A binder to this site on a bacterial cupin type-2 domain-containing protein had to reconcile two kinds of chemistry: aromatic and aliphatic surfaces that invite packing, and charged side chains and backbone groups that need polar partners. No binding was measured; structures and outcomes alike were computed.

Target sequence: MKKAELEQVKEFKNSDSCVALEYPLDDKDINAAVIKLDGRYPERGRAVNTDCKEMGYVIEGSGKLVIEDKTVELKKGDVVLIEAGEKYYLEGNLIMFVPCTPAWTPEQHKLVP

Starting nanobody sequence: QVQLQESGGGLVQAGGSLRLSCAASGSISSFNSLDWDRQAPGKQRELVATIGKDGTADYADSVKGRFTISRDNAKNTVYLQMNSLKPEDTAVYYCNAIRVTSWRRFKQYWGQGTQVTVSS

Predicted structure:
Amino acid sequence: MKKAELEQVKEFKNSDSCVALEYPLDDKDINAAVIKLDGRYPERGRAVNTDCKEMGYVIEGSGKLVIEDKTVELKKGDVVLIEAGEKYYLEGNLIMFVPCTPAWTPEQHKLVP
Amino acid sequence: QVQLQESGGGLVQAGGSLRLSCAASGSISSFNSLDWDRQAPGKQRELVATIGKDGTADYADSVKGRFTISRDNAKNTVYLQMNSLKPEDTAVYYCNAIRVTSWRRFKQYWGQGTQVTVSS
């Protein structure tokens, strides 16, 4: 069993519109962050995870996910699953719980057109 | 801290070709990706091509099939081969190096830009 308390969370301001609250569980099979967005992520182009699946549970707010050739509306209580290799951007005012499996790492994350 | 310097821009007729170079002051092998962006007058900066560590390239639809990004880690240099140029390709072209440092954080290093002008 592993637990991370709120006091252990590392807060990163990723941009003026995106803040990540990383929970230090130190597990290779699954990890998570809380993401606060007020704008667009990424600020240009799209993000892609090459290795992990990224799930988003909308804690609060609303927005859209533009992913491959689809636009998906997001609202409080929704769950979305982004598969490895899918190119996406998010836009809106959102707070999301974002677990990933296998664990999200910087090395597998990319910015693309 | 890396510094990037673009070269190879200029005036070219529609249908012509140019090759842009981006020289880095240090190693480029550790960046998650290396990119070319462009900005035309009155428009927002557009990501047009990217190349990852593994050599995987991705392109904006507007340039796909005409532009080719490549990298030479030994020379710390990134290239953009631009073929079949159109007046719409007229812009300042910027080299960008990207390192992902934490969850959803793209740390970016920008060059100064080089002008490409395509005449009809």
């Amino acid at each position: 069993m592993k637990k991370a308390e709120l006091e252990q969370v590392k807060e990163f301001k990723n941009s003026d519109s995106c803040v990540a609250l990383e929970y230090p569980l130190d597990d290779k099979d699954i990890n998570a962050a809380v993401i606060k967005l007020d704008g667009r992520y990424p600020e240009r182009g799209r993000a892609v995870n090459t290795d992990c699946k990224e799930m988003g549970y909308v804690i609060e707010g609303s927005g859209k996910l533009v992913i491959e050739d689809k636009t998906v509306e997001l609202k409080k209580g929704d769950v979305v699953l982004i598969e490895a290799g899918e190119k996406y951007y998010l836009e809106g005012n959102l707070i999301m719980f974002v677990p990933c499996t296998p664990a999200w790492t910087p090395e597998q994350h990319k910015l693309v057109p | 801290q890396v510094q990037l310097q673009e070269s190879g821009g200029g005036l070219v007729q529609a249908g012509g070709s140019l090759r842009l170079s981006c020289a880095a002051s240090g190693s480029i092998s550790s960046f998650n990706s290396l990119d070319w962006d462009r900005q035309a007058p009155g428009k927002q900066r557009e990501l047009v091509a990217t190349i990852g560590k593994d050599g995987t390239a991705d392109y904006a639809d507007s340039v796909k099939g005409r532009f080719t990004i490549s990298r030479d880690n030994a020379k710390n240099t990134v290239y953009l081969q631009m073929n079949s140029l159109k007046p719409e390709d007229t812009a300042v072209y910027y080299c960008n190096a990207i390192r992902v440092t934490s969850w959803r954080r793209f740390k970016q290093y920008w060059g100064q830009g080089t002008q490409v002008t395509v005449s009809s």

Numbering ran sequentially along each chain, without an antibody scheme. The nanobody's CDR3 lay against target residues including F12, N14, Y41 and H109, while CDR1, CDR2 and the framework met R44, K87 and the target's C-terminal stretch. Each mutant was made from and compared with the template, the best design so far. All replacements were in the binder.

## Mutant 1

S to L at position 102 and R to Q at position 105, both in CDR3, appeared neutral for predicted binding. L102 added target P106 to the existing contact with F12, and Q105 hydrogen-bonded to the target's K13 backbone. Binder N32 and W103 each lost a hydrogen bond, perhaps offsetting these additions.

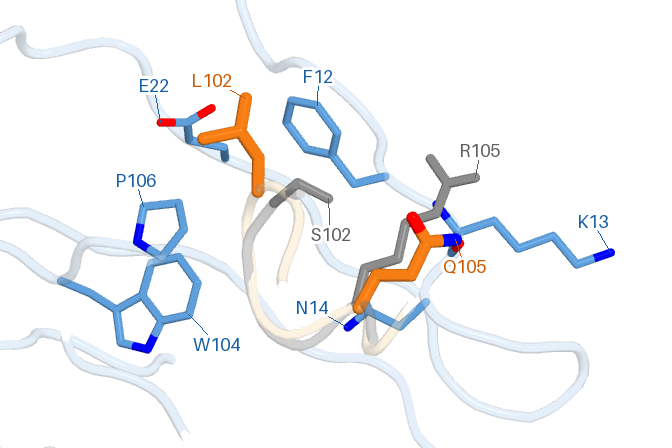
S to L at 102 and R to Q at 105, with old side chains gray, new ones orange and target residues, including F12, K13 and P106, blue. Only one of the repeated predictions is pictured each time, with dashes for its possible hydrogen bonds; a bond that most other predictions lack is treated as absent in the text.

## Mutant 2

V to A at position 100 with F to P at position 106 gave a large loss in predicted affinity. No reliable complex was modelled. In the template, these CDR3 side chains together covered target Y41, P42, W104, P106 and H109 to L111. Shrinking both probably removed too much packing, and proline may have distorted the loop.

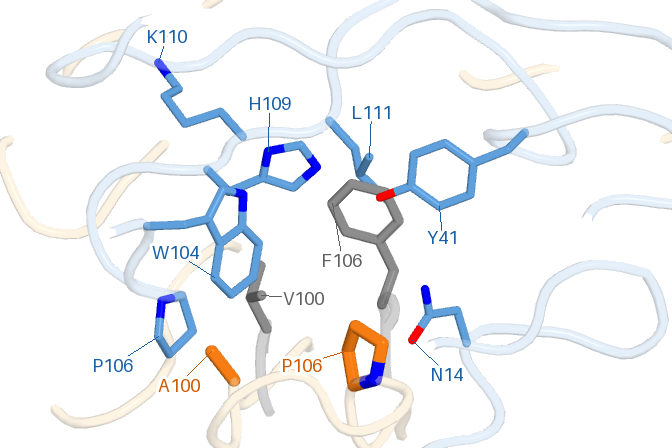
V to A at 100 and F to P at 106, near target Y41, W104 and H109.

## Mutant 3

With N to A at position 32 and D to T at position 58, the mutant was predicted to perform far worse than the template. Its placement was uncertain. N32 in CDR1 had hydrogen-bonded to the target backbone at P106 and H109, and D58 in CDR2 had paired with target K87. Alanine lacked the polar group, and threonine the charge.

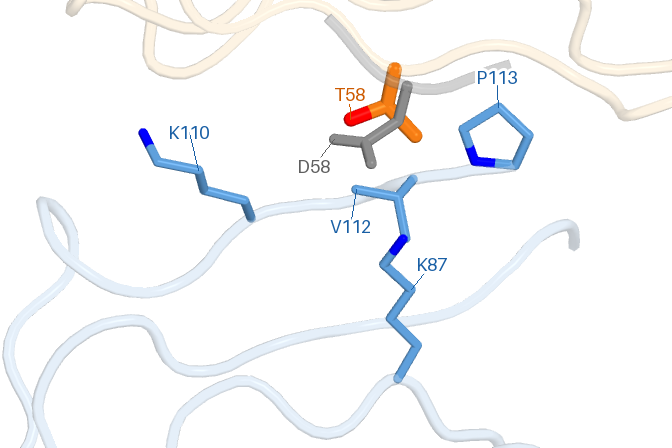
D to T at 58, beside target K87 and V112.

## Mutant 4

The mutant combining N to F at position 32, W to Y at position 103 and R to M at position 104 was expected to bind far less well. No dependable pose emerged. At stake were N32's backbone bonds, W103's packing against target N31 to A33, and R104's salt bridge to target E54; their separate contributions were unresolved.

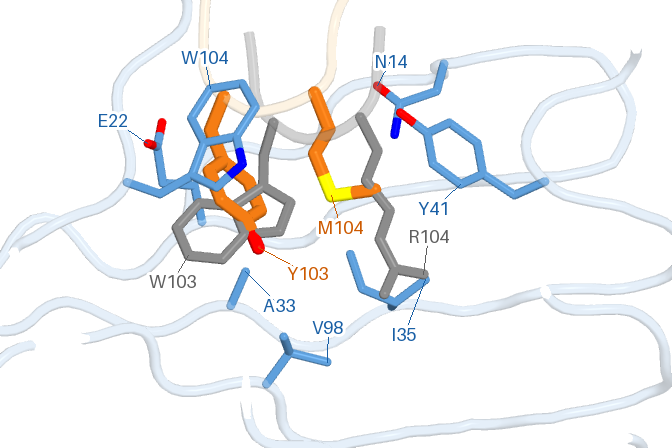
W to Y at 103 and R to M at 104, near target E22, A33 and Y41.

## Mutant 5

R to E at position 104 with R to T at position 105 left the modelled complex about as stable. E104 still packed against target I35 and Y41 but put a like charge near E54, while T105 kept the contact with target N14. Tolerance of this charge reversal suggested that the salt bridge contributed little.

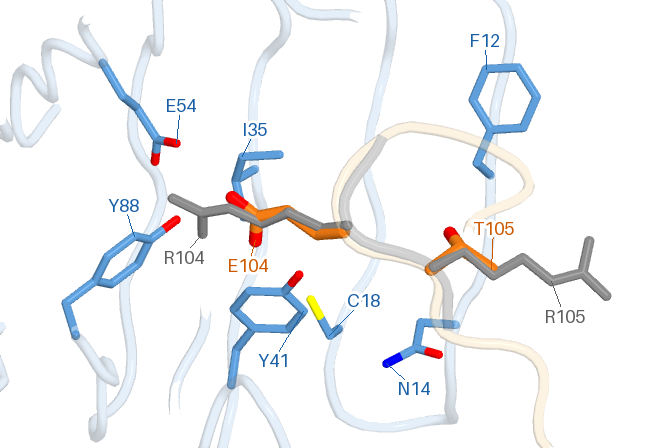
R to E at 104 and R to T at 105, near target N14, Y41 and E54.

## Mutant 6

Carrying R to E at position 105 and F to W at position 106, the nanobody was predicted to bind better, and it became the template. E105 shifted from target N14 to F12 and K13. W106 retained most of the phenylalanine's packing and hydrogen-bonded to target Y41, while binder S33 and T50 gained bonds to the target's L111 backbone. Neither replacement could be credited alone.

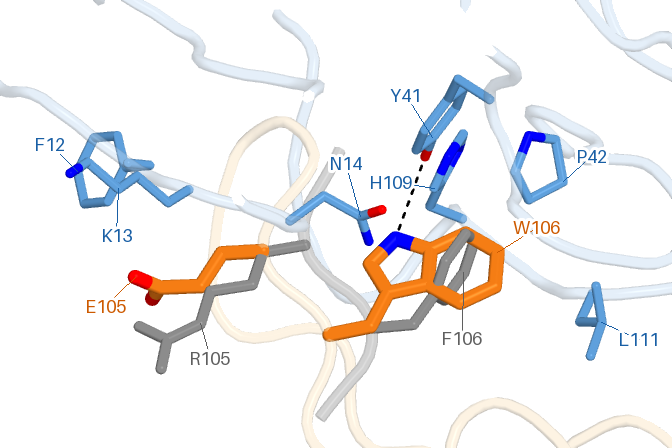
R to E at 105 and F to W at 106, with target F12, K13 and Y41.

## Mutant 7

G to F at position 52, W to F at position 106 and Q to E at position 108 together appeared to weaken predicted binding. F52 in CDR2 made new contact with target K110 and V112, but F106 could not hydrogen-bond to Y41. E108 turned a hydrogen bond with target R44 into a salt bridge as binder D35 lost its own, suggesting competition for that arginine.

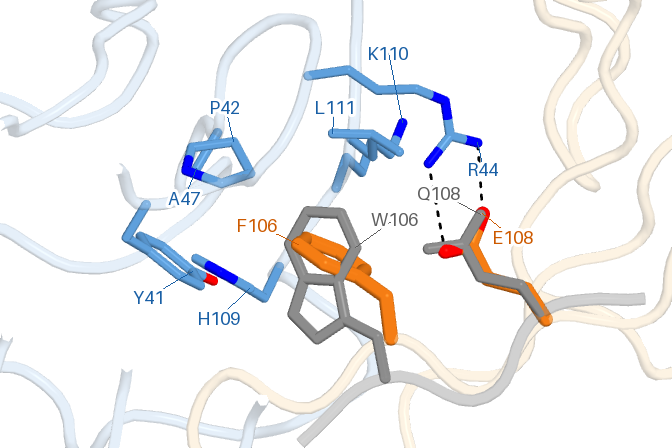
W to F at 106 and Q to E at 108, with target Y41, R44 and L111.

## Mutant 8

D to S at position 35 with W to Y at position 103 produced no clear change in predicted affinity. S35 in CDR1 exchanged the salt bridge to target R44 for a hydrogen bond. Y103 left the tryptophan's pocket, which included target A20, A33 and C100, for K10 and F12. A new salt bridge from binder R104 to target E22 may have compensated.

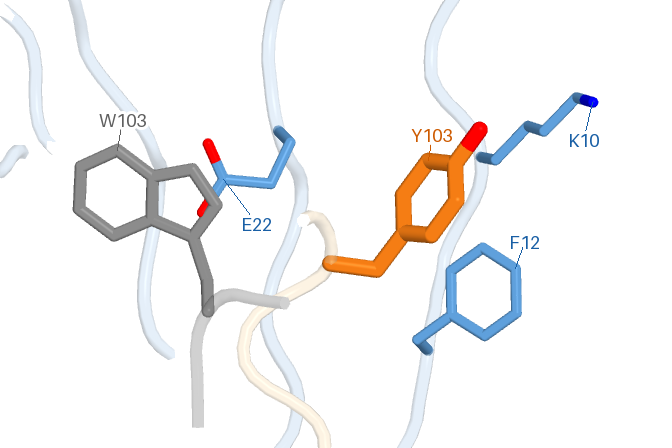
W to Y at 103, with the old binder laid onto the new pose, near target K10, F12 and E22.

## Mutant 9

With D to S at position 35 and S to G at position 102, the mutant outperformed the template in the predictions and replaced it. S35 again hydrogen-bonded to target R44. G102 only grazed the target, while neighboring W103 gained packing against target F12. Glycine may have let the loop settle, although its effect was not isolated.

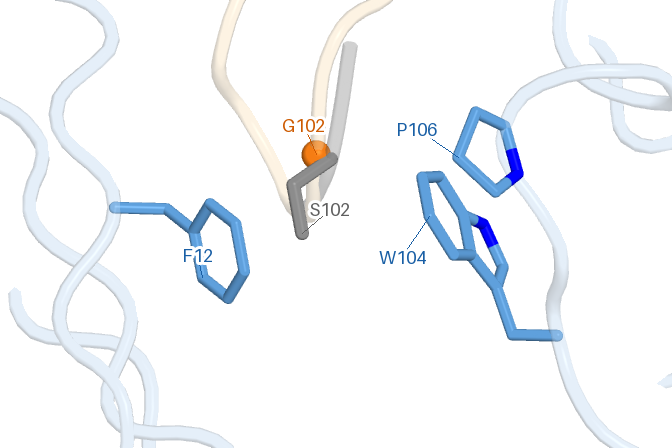
S to G at 102, near target F12, W104 and P106.

## Mutant 10

The mutant with G to F at position 52, K to L at position 107 and Q to E at position 108 was expected to bind much more weakly. F52 again met target K110 and V112, E108 paired with R44, and position 107 made no lasting contact before or after. Binder S33, L47 and T50 lost contacts with target L111, possibly because the added ring displaced that strand.

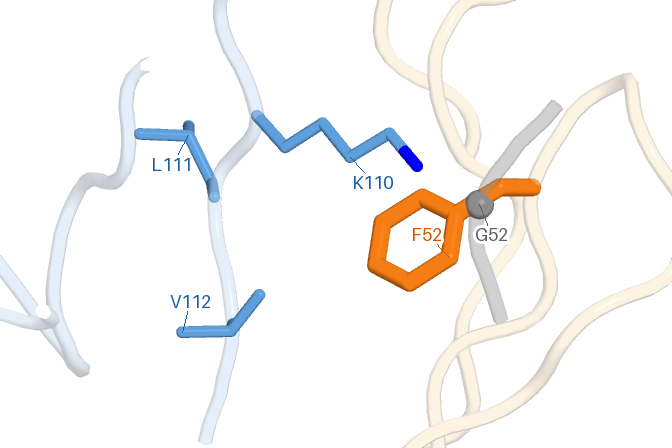
G to F at 52, against target K110, L111 and V112.

## Mutant 11

D to N at position 58, N to W at position 96 and W to F at position 106 strongly destabilized the modelled complex. N58 kept a hydrogen bond to target K87, but F106 retained only L111. W96 in CDR3 packed against target R44 instead of hydrogen-bonding to it, and binder Q108 lost its bond there too, suggesting crowding.

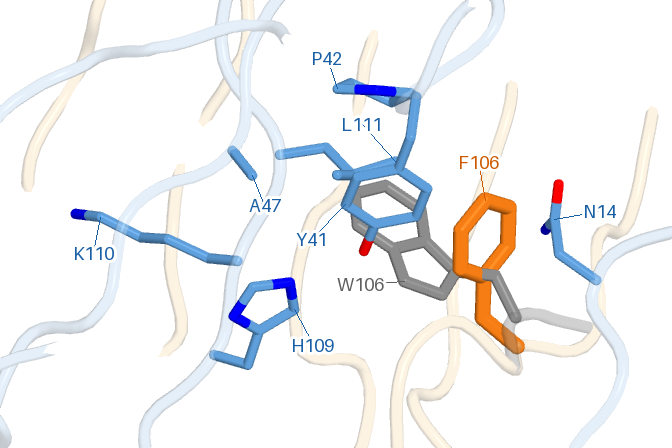
W to F at 106, near target Y41, H109 and L111.

## Mutant 12

Carrying R to G at position 104, W to F at position 106 and Q to E at position 108, the nanobody was predicted to bind worse than the template. G104 gave up the arginine's packing and polar bonds, only brushing target N14 and Y41. F106 lost target P42 and the bond to Y41. E108 formed its salt bridge to target R44, yet every mutant containing it had fallen behind.

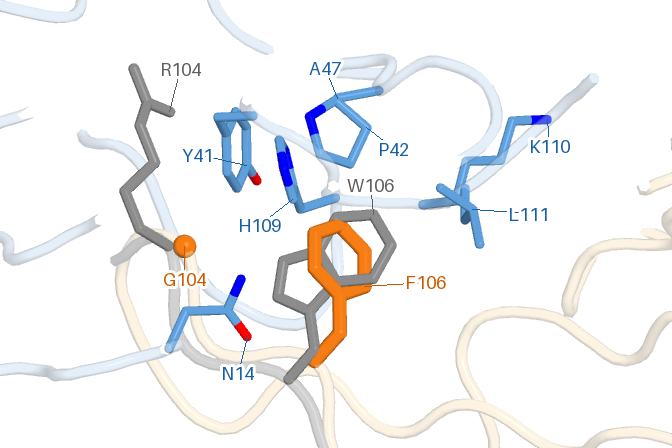
R to G at 104 and W to F at 106, near target N14, Y41 and H109.

## Mutant 13

V to T at position 100, R to G at position 104 and W to F at position 106 appeared to improve predicted binding, and all were carried forward. T100 kept valine's packing on target P106 and H109, lost W104, and added a hydrogen bond to the H109 backbone. G104 bonded through its backbone to target N14 and Y41, and F106 packed against P42 and H109 to L111. Since mutant 12 shared the last two replacements, the difference between them lay in adding T100, keeping Q108, or both.

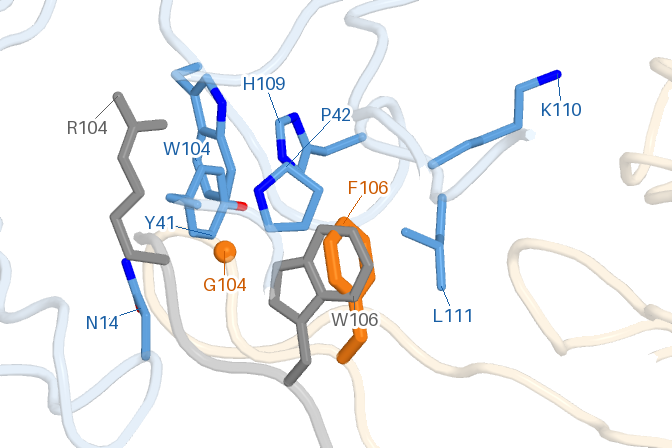
R to G at 104 and W to F at 106, with target N14, Y41, P42 and K110.

## Mutant 14

N to Y at position 32 with G to T at position 104 caused a large drop in predicted affinity. Y32 traded backbone bonds at target P106, E107 and H109 for bonds at K110 and L111, and binder T100 lost its bond to H109. T104 touched target W104 but lacked glycine's backbone bonds. The larger residues probably disrupted a closely fitted polar network.

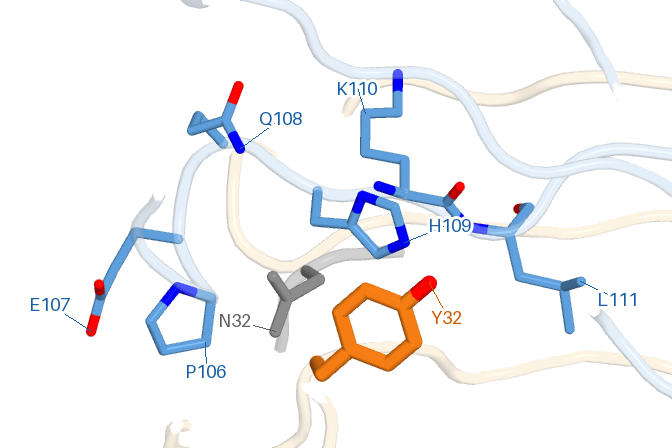
N to Y at 32, along target P106 to L111.

## Mutant 15

With D to N at position 58 and N to V at position 96, predicted performance was on a par with the template, which was retained. N58 replaced the salt bridge to target K87 with a hydrogen bond and kept V112. Position 96 made only marginal contact with target R44 in either form. This tolerance pointed toward the bulky W96 as a problem in mutant 11.

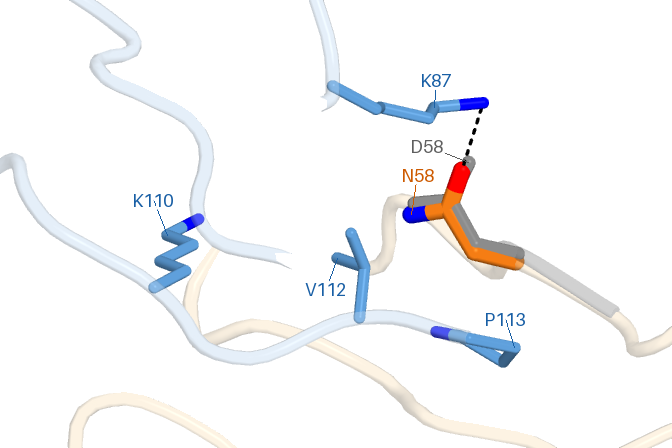
D to N at 58, beside target K87 and V112.

## Mutant 16

The mutant with T to I at position 100 and G to Y at position 104 was expected to bind far worse. I100 preserved packing but lost the hydrogen bond to the target's H109 backbone, and binder N32 lost its bond to E107. Y104 packed against target I35, Y41 and L90 and hydrogen-bonded to E54 and Y88. The additional contacts evidently did not compensate.

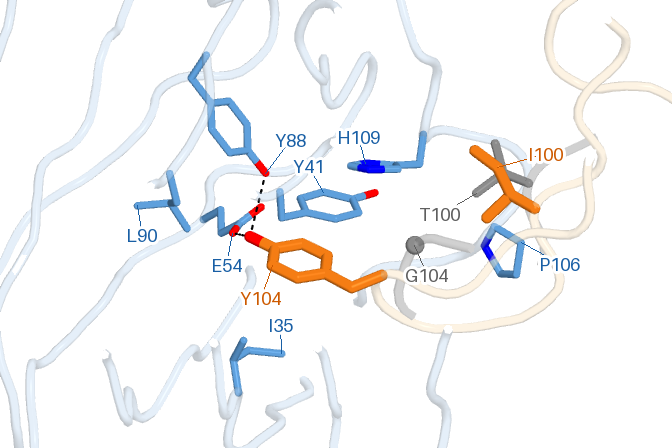
T to I at 100 and G to Y at 104, with target Y41, E54, Y88 and H109.

## Final design and target preferences

Mutant 13 was the best overall, with a confidently modelled interface and far better predicted binding than the start. It differed by S35, T100, G102, G104 and E105.

Final sequence: QVQLQESGGGLVQAGGSLRLSCAASGSISSFNSLSWDRQAPGKQRELVATIGKDGTADYADSVKGRFTISRDNAKNTVYLQMNSLKPEDTAVYYCNAIRTTGWGEFKQYWGQGTQVTVSS

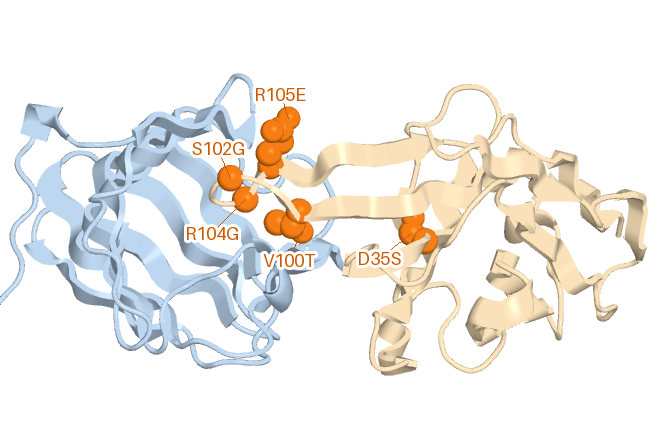
The final complex, with the target pale blue, the binder pale orange and side chains differing from the start as orange spheres.

The predictions favored compact polar side chains, binder N32 and T100, against the target backbone around P106 to H109. They favored an aromatic residue at binder 106 against target P42 and H109 to L111, supported by binder L47 and I98. Binder W103 filled the pocket near target A33, although tyrosine was tolerated once. Glycines suited binder 102 and 104 in the combinations retained. Target R44 was met by binder D37, Q108 and W110, while K87 accepted aspartate or asparagine at binder 58.

The predictions disfavored replacing binder N32, stripping packing from 100 and 106 together, adding aromatic bulk at 52 or 96, and placing glutamate at 108. These preferences were inferred from combined replacements, none of which was tested alone.